A nanobody at the helix and strand surface of an EthD domain

The starting design is a nanobody that sits across a helix and a neighbouring strand of an EthD domain-containing protein from Pseudomonadota. All structures and outcomes described here come from computation, and none has been measured in the laboratory.

Target sequence: MAKLVVLYKKPSNPAAFDAHYASTHAPLAKKIPGLTRYEISTGPVSTPQGESPWHLVAILGFDSVDALKAGLGSPEGRAAAGDLANFAQAGAELLIFDTKDA

Starting nanobody: DVQLVESGGGLVQAGGSLRLSCAASGFTSDDDPMYWGRQAPGKGREWVSFISGDGSDTAYASSVKGRFTISRDNAKNTLYLQMNNLKPEDTALYYCAKELRRGTLLRFSWGQGTQVTVSS

In silico complex, binder last:
Amino acid sequence: MAKLVVLYKKPSNPAAFDAHYASTHAPLAKKIPGLTRYEISTGPVSTPQGESPWHLVAILGFDSVDALKAGLGSPEGRAAAGDLANFAQAGAELLIFDTKDA
Amino acid sequence: DVQLVESGGGLVQAGGSLRLSCAASGFTSDDDPMYWGRQAPGKGREWVSFISGDGSDTAYASSVKGRFTISRDNAKNTLYLQMNNLKPEDTALYYCAKELRRGTLLRFSWGQGTQVTVSS
């Protein structure tokens, strides 16, 4: 299995971020071909020491890294990626990796 | 610092055409993807189109597919949006955005926009 993890930095207007994410971004991302799981954090994103710089963590699952790359390269994947400019102005970290059971 | 300046907006009759430009200046890279977005009166921001750094991949929102064409000229650091068969629903402030990467951090720079008004 492969994962795309997106760590969104805290925005200047959290309410506007959340509204756009729910109304526009998530519906676009759900259309990505090959997507097997789509999870987002709820409430504050914390560390063991308290605060984090992150507002929201999104976790998208695919059957393989090849499936993930094909999904992101599709018209639907490009639409979701393009939408980041509309709400993620504070920046984001995007991480792609394979997984196995430990 | 990257600065983006949009131009080419204006008033046009429904069915008409406009070509928007976005000039990029400051520290830029030809490899960075670029985007057009818009904000209609009383609505939030809407993604319109995407183009890859080398121009080989493009994508469009369903509301504009077949009518709008994104392109770029990397020698001039300029992004374009050709808008054909314009509808009153296309009335919006149009802005460009440039994806910037520093290591793993993805950031965006964007312009202030150019107004497009489509009369019925």

Residues are numbered sequentially along each chain, not by an antibody scheme. On the helical side, the binder's CDR2 surrounds target Arg78: Phe50 and Ala59 rest against it and Asp57 forms a salt bridge. Binder Tyr35 and Trp47 cover target Gly82, while framework Arg45, Tyr95 and Trp110 reach target Asn86 or Gln89. CDR3 follows the strand, pairing the backbone of Leu106 with that of target Ala92.

The first step, R101W, replaces a CDR3 arginine that has no steady contact with the target. Predicted affinity rises sharply, and the variant becomes the running best. Trp101 only grazes target Leu94, too little to explain so large a gain. The indole may help organize the loop, or removing a charge may help.

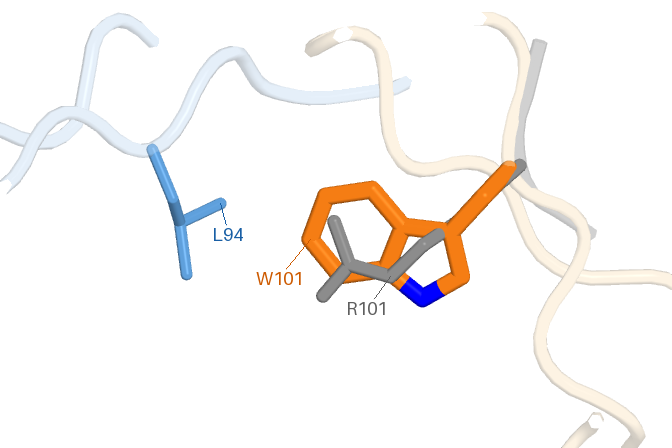
R101W beside target Leu94, with the old side chain in gray, the new one in orange and the target in blue. These views use one predicted model apiece and draw its polar contacts as dashes; a bond that most other predictions lack is treated as absent in the text.

W101M then exchanges that tryptophan, with its light touch on target Leu94, for methionine. The variant is predicted to bind far worse, and Trp101 stays. No reliable placement on the target emerges. Since both arginine and methionine trail tryptophan, the position may need a broad, rigid ring more than hydrophobicity alone.

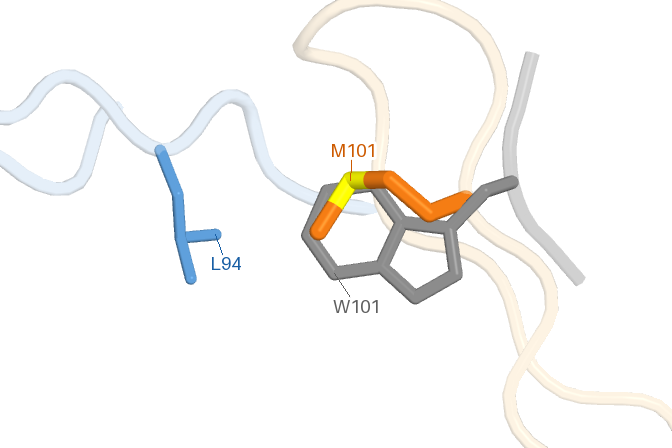
W101M beside target Leu94.

L106I alters the CDR3 leucine that pairs with the backbone of target Ala92 and leans on Leu94. It underperforms badly in silico and is dropped. The complex cannot be modelled with confidence. Isoleucine has the same volume as leucine but branches at the beta carbon, next to the backbone, so the problem is probably shape.

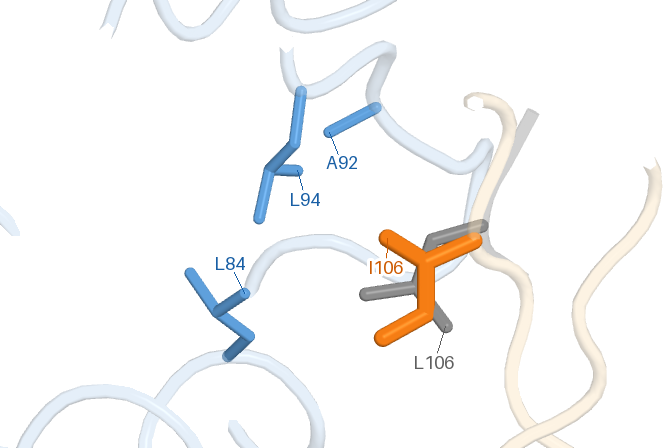
L106I with target Leu84, Ala92 and Leu94.

F108G removes the CDR3 ring that lies against target Leu84 and Ala85. The replacement is predicted to be very harmful, and the running best is unchanged. The variant's binding geometry is uncertain. Glycine presumably leaves the nonpolar patch uncovered and may also loosen the loop.

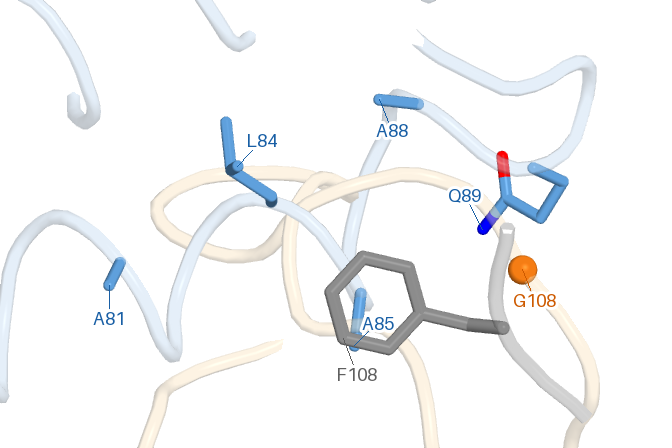
F108G, laid onto the earlier design's pose, with target Ala81, Leu84, Ala85, Ala88 and Gln89.

In the running best, CDR3 Leu105 lies across target Lys9, Gly91, Ala92 and Glu93, and its backbone forms a hydrogen bond to Glu93. L105F is predicted to be harmless but no real help, so leucine is retained. Phenylalanine covers the same residues without that bond, and binder Trp101 settles more firmly on target Leu94. The site apparently has room for a larger nonpolar group.

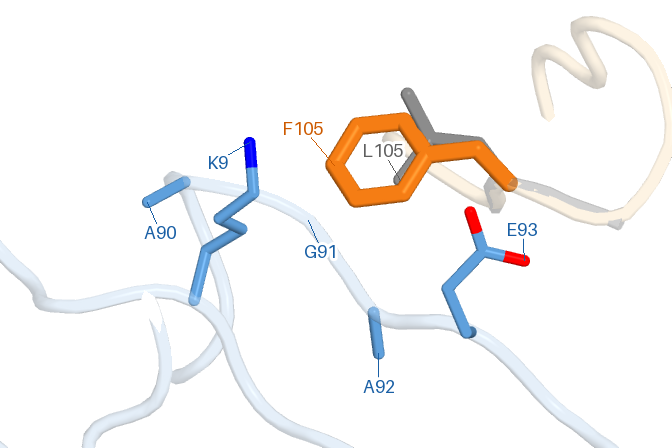
L105F with target Lys9, Ala90, Gly91, Ala92 and Glu93.

Y35T shortens the CDR1 residue that covers target Gly82. Predicted affinity falls, and the tyrosine is kept. Threonine scarcely reaches Gly82. Elsewhere, binder Arg107 gains a hydrogen bond to the backbone of target Ala90 but comes near the like charge of Lys9. A glycine leaves a low spot on a helix, which a large ring probably fills better.

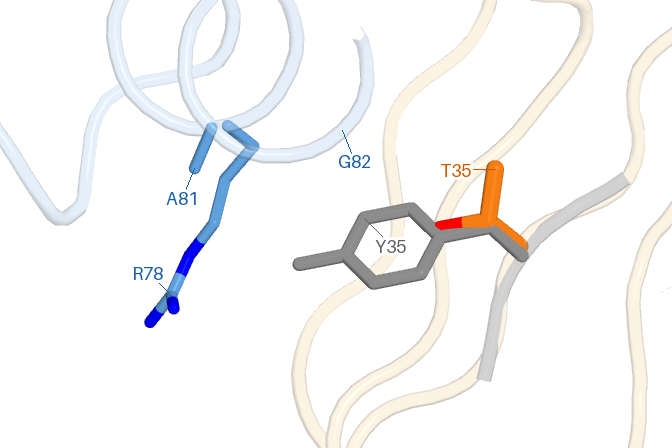
Y35T with target Arg78, Ala81 and Gly82.

T104N changes the CDR3 threonine that forms a hydrogen bond with target Glu93. This variant is predicted to bind worse and is set aside. Asparagine still touches Glu93 but makes no hydrogen bond, while binder Trp110 picks up contact with target Ala85. Although both side chains can donate a hydrogen bond, the threonine hydroxyl seems better placed to do so.

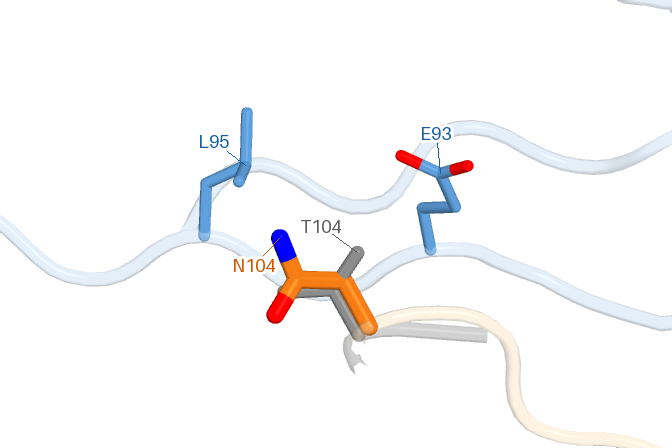
T104N with target Glu93 and Leu95.

L105I puts an isomer in place of the leucine spanning target Lys9 and Gly91 to Glu93. Predicted affinity falls steeply, so Leu105 remains. There is no trustworthy bound structure to inspect. Because the larger phenylalanine is tolerated, branching next to the backbone is a likelier cause than bulk.

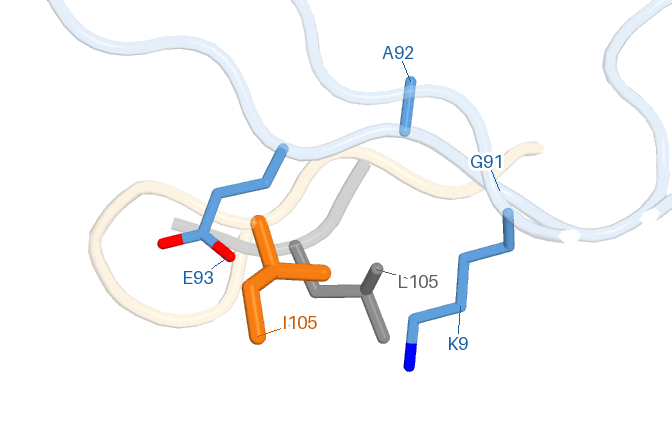
L105I with target Lys9, Gly91, Ala92 and Glu93.

D30S replaces a CDR1 aspartate that makes no lasting contact with the target. The variant outperforms the running best in silico and takes its place, carrying R101W/D30S. Ser30 makes no steady contact either, though binder Trp47 shifts from target Gly82 to Arg78. The contacts do not clearly explain the gain, which may be an indirect effect of charge or loop conformation.

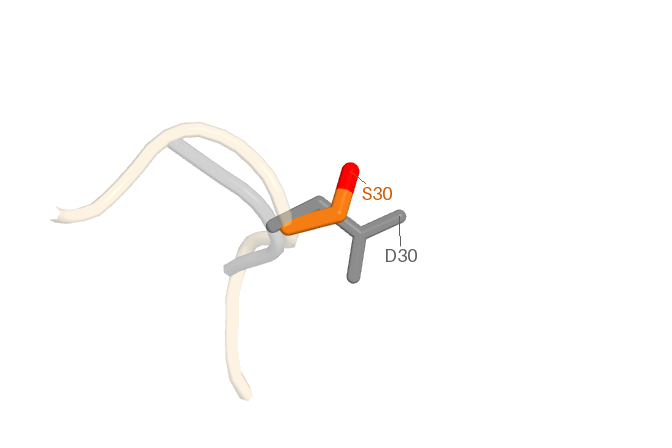
D30S, with no target residue close enough to be drawn.

L105N places a polar amide where leucine covers target Lys9 and Gly91 to Glu93. It is predicted to bind far worse and is not kept. Asn105 nevertheless forms hydrogen bonds with Glu93 and the backbone of Ala92. Binder Thr104 also gains backbone pairing with target Leu94 and contact with Leu95, and binder Trp101 rests on Leu94. These additions probably fail to repay the loss of nonpolar cover and the cost of stripping water from an amide.

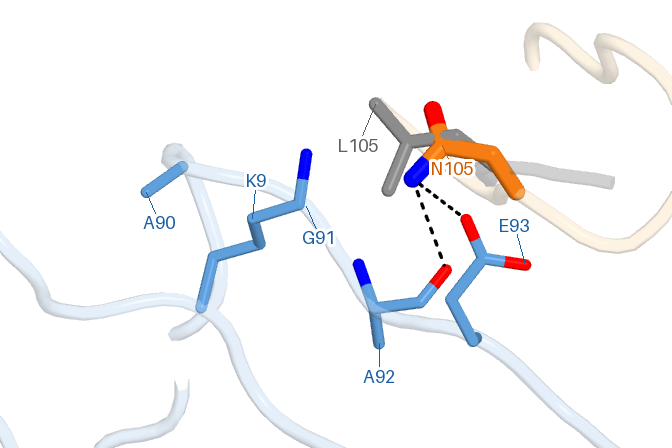
L105N with target Lys9, Ala90, Gly91, Ala92 and Glu93.

F50K swaps the CDR2 ring lying against target Arg78 for lysine. A large fall in predicted affinity follows, and Phe50 stays. The nanobody finds no well-defined position on the target. An aromatic face is a good partner for arginine, whereas lysine would remove that surface and bring positive charges together.

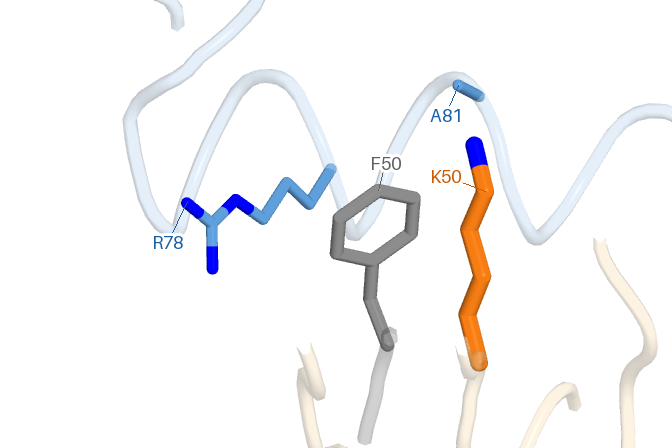
F50K with target Arg78 and Ala81.

A59Y enlarges the small CDR2 residue that also flanks target Arg78. The variant underperforms by a wide margin in silico and is discarded. Tyrosine touches target Pro75 and Arg78 and forms a hydrogen bond to the backbone of Gly73. However, binder Asp57 loses its salt bridge to Arg78, and binder Arg107 leaves target Ala90. The added bulk seems to disturb an arrangement worth more than the new contacts.

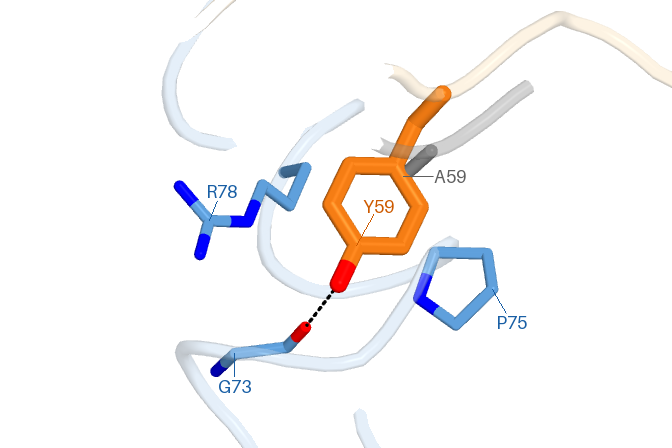
A59Y with target Gly73, Pro75 and Arg78.

L105V trims the leucine that reaches over target Lys9 and Gly91 to Glu93. The replacement is predicted to be strongly harmful, leaving the running best as it is. Valine only brushes Lys9, Ala92 and Glu93. Binder Arg107 loses target Ala90, and binder Trp47 moves from Arg78 back to Gly82. Valine appears too short, and it shares the beta branch of isoleucine.

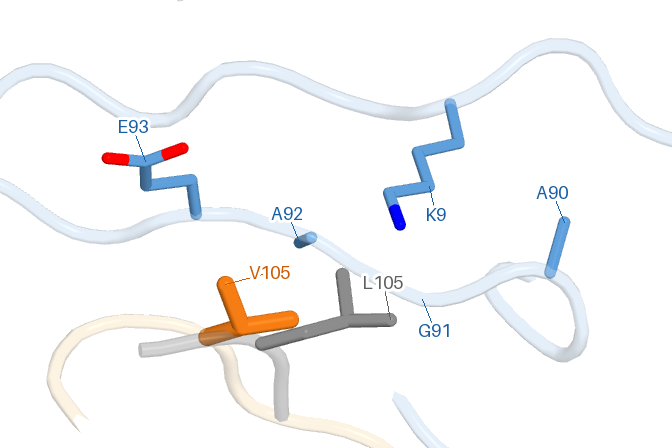
L105V with target Lys9, Ala90, Gly91, Ala92 and Glu93.

L105R substitutes a long, positively charged side chain for the same leucine, whose target neighbours include both Lys9 and Glu93. The variant is predicted to bind much worse and is dropped. It yields no dependable model of the complex. Any attraction to Glu93 is probably outweighed by repulsion from Lys9 and the loss of nonpolar packing.

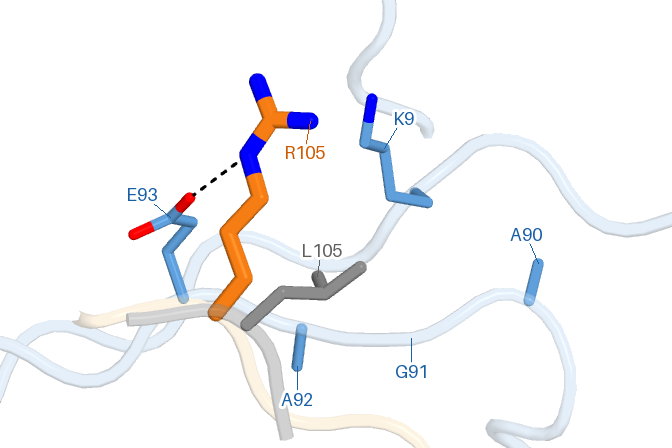
L105R with target Lys9, Ala90, Gly91, Ala92 and Glu93.

F108M trades the ring on target Leu84 and Ala85 for a flexible nonpolar chain. Predicted affinity rises, and the running best becomes R101W/D30S/F108M. Met108 lies against target Gly82 and Ala85. Binder Arg107 gains target Gly91, and binder Trp110 meets Ala85 and forms a hydrogen bond to Asn86, which binder Arg45 and Tyr95 release. Given the glycine result, the site seems to need nonpolar bulk, with a pliable chain letting its neighbours fit more closely.

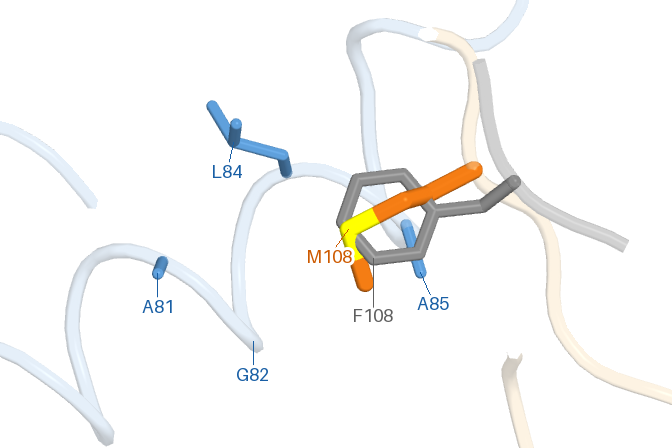
F108M with target Ala81, Gly82, Leu84 and Ala85.

F50D puts a negative charge in place of the ring against target Arg78. In silico it greatly underperforms the running best, which keeps Phe50. The bound arrangement is too uncertain to show a new salt bridge. With either charge faring poorly here, the aromatic surface is probably what matters.

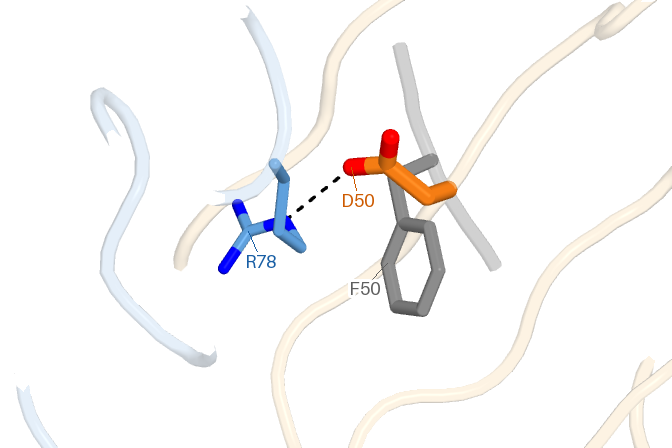
F50D beside target Arg78.

L106I recurs, now alongside Ser30 and Met108, with the leucine still paired to target Ala92 and resting on Leu94. Predicted affinity again falls sharply, and the replacement is rejected. As before, no convincing complex forms in the model, which suggests that the preference for leucine is independent of those other changes.

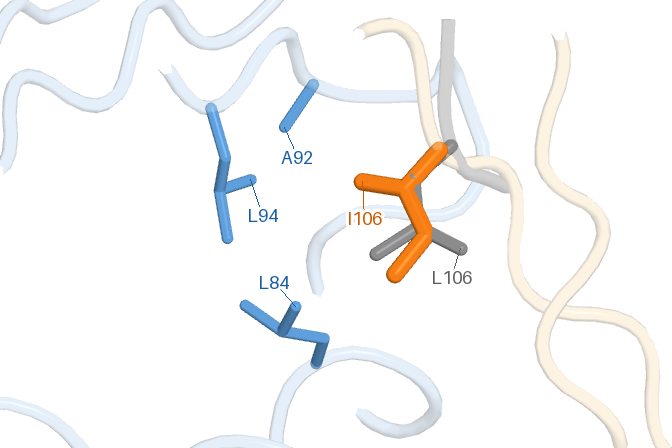
L106I in the updated design, with target Leu84, Ala92 and Leu94.

L106A cuts the same leucine, the partner of target Ala92 and Leu94, back to a methyl group. It is predicted to bind far worse, so Leu106 stays. The variant's position on the target is unresolved. Alanine and isoleucine could both make the backbone bond in principle, so leucine's particular fit against Leu94 probably helps hold the pairing in place.

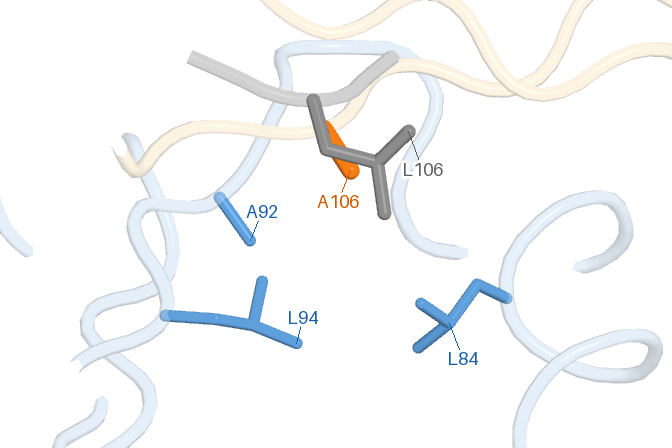
L106A, laid onto the earlier design's pose, with target Leu84, Ala92 and Leu94.

The best design overall is R101W/D30S/F108M. It is predicted to bind far better than the starting nanobody, and its interface is modelled with confidence.

Final nanobody: DVQLVESGGGLVQAGGSLRLSCAASGFTSSDDPMYWGRQAPGKGREWVSFISGDGSDTAYASSVKGRFTISRDNAKNTLYLQMNNLKPEDTALYYCAKELWRGTLLRMSWGQGTQVTVSS

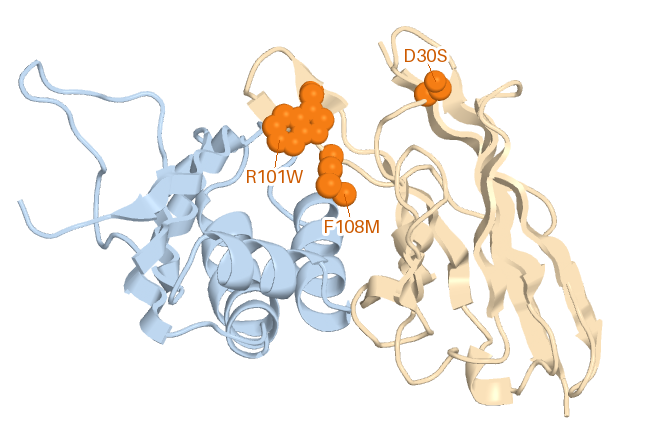
The whole final complex, with the target in pale blue, the binder in pale orange and the side chains changed by R101W/D30S/F108M as orange spheres.

The predictions favor a binder that holds both the strand and the helix of this target. Along the strand, they favor leucine at binder position 106, pairing with target Ala92 and resting on Leu94, and threonine at 104 for the hydrogen bond to target Glu93. Position 105 suits a sizeable nonpolar side chain without a beta branch, either leucine or phenylalanine. Along the helix, target Arg78 is best served by an aromatic ring at binder position 50 and a small residue at 59 that preserves the salt bridge from Asp57. Tyrosine at 35 and methionine at 108 cover the surface around target Gly82 and Ala85, with binder Trp110 bonding to Asn86. Tryptophan at 101 and serine at 30 are also favored, despite little or no direct contact.

The predictions disfavor charge at binder position 50, bulk at 59, polar or positive side chains at 105, beta branching at 105 or 106, and much smaller residues at 35, 106 or 108. New hydrogen bonds do not raise predicted affinity here when they come at the expense of nonpolar fit or the salt bridge to target Arg78.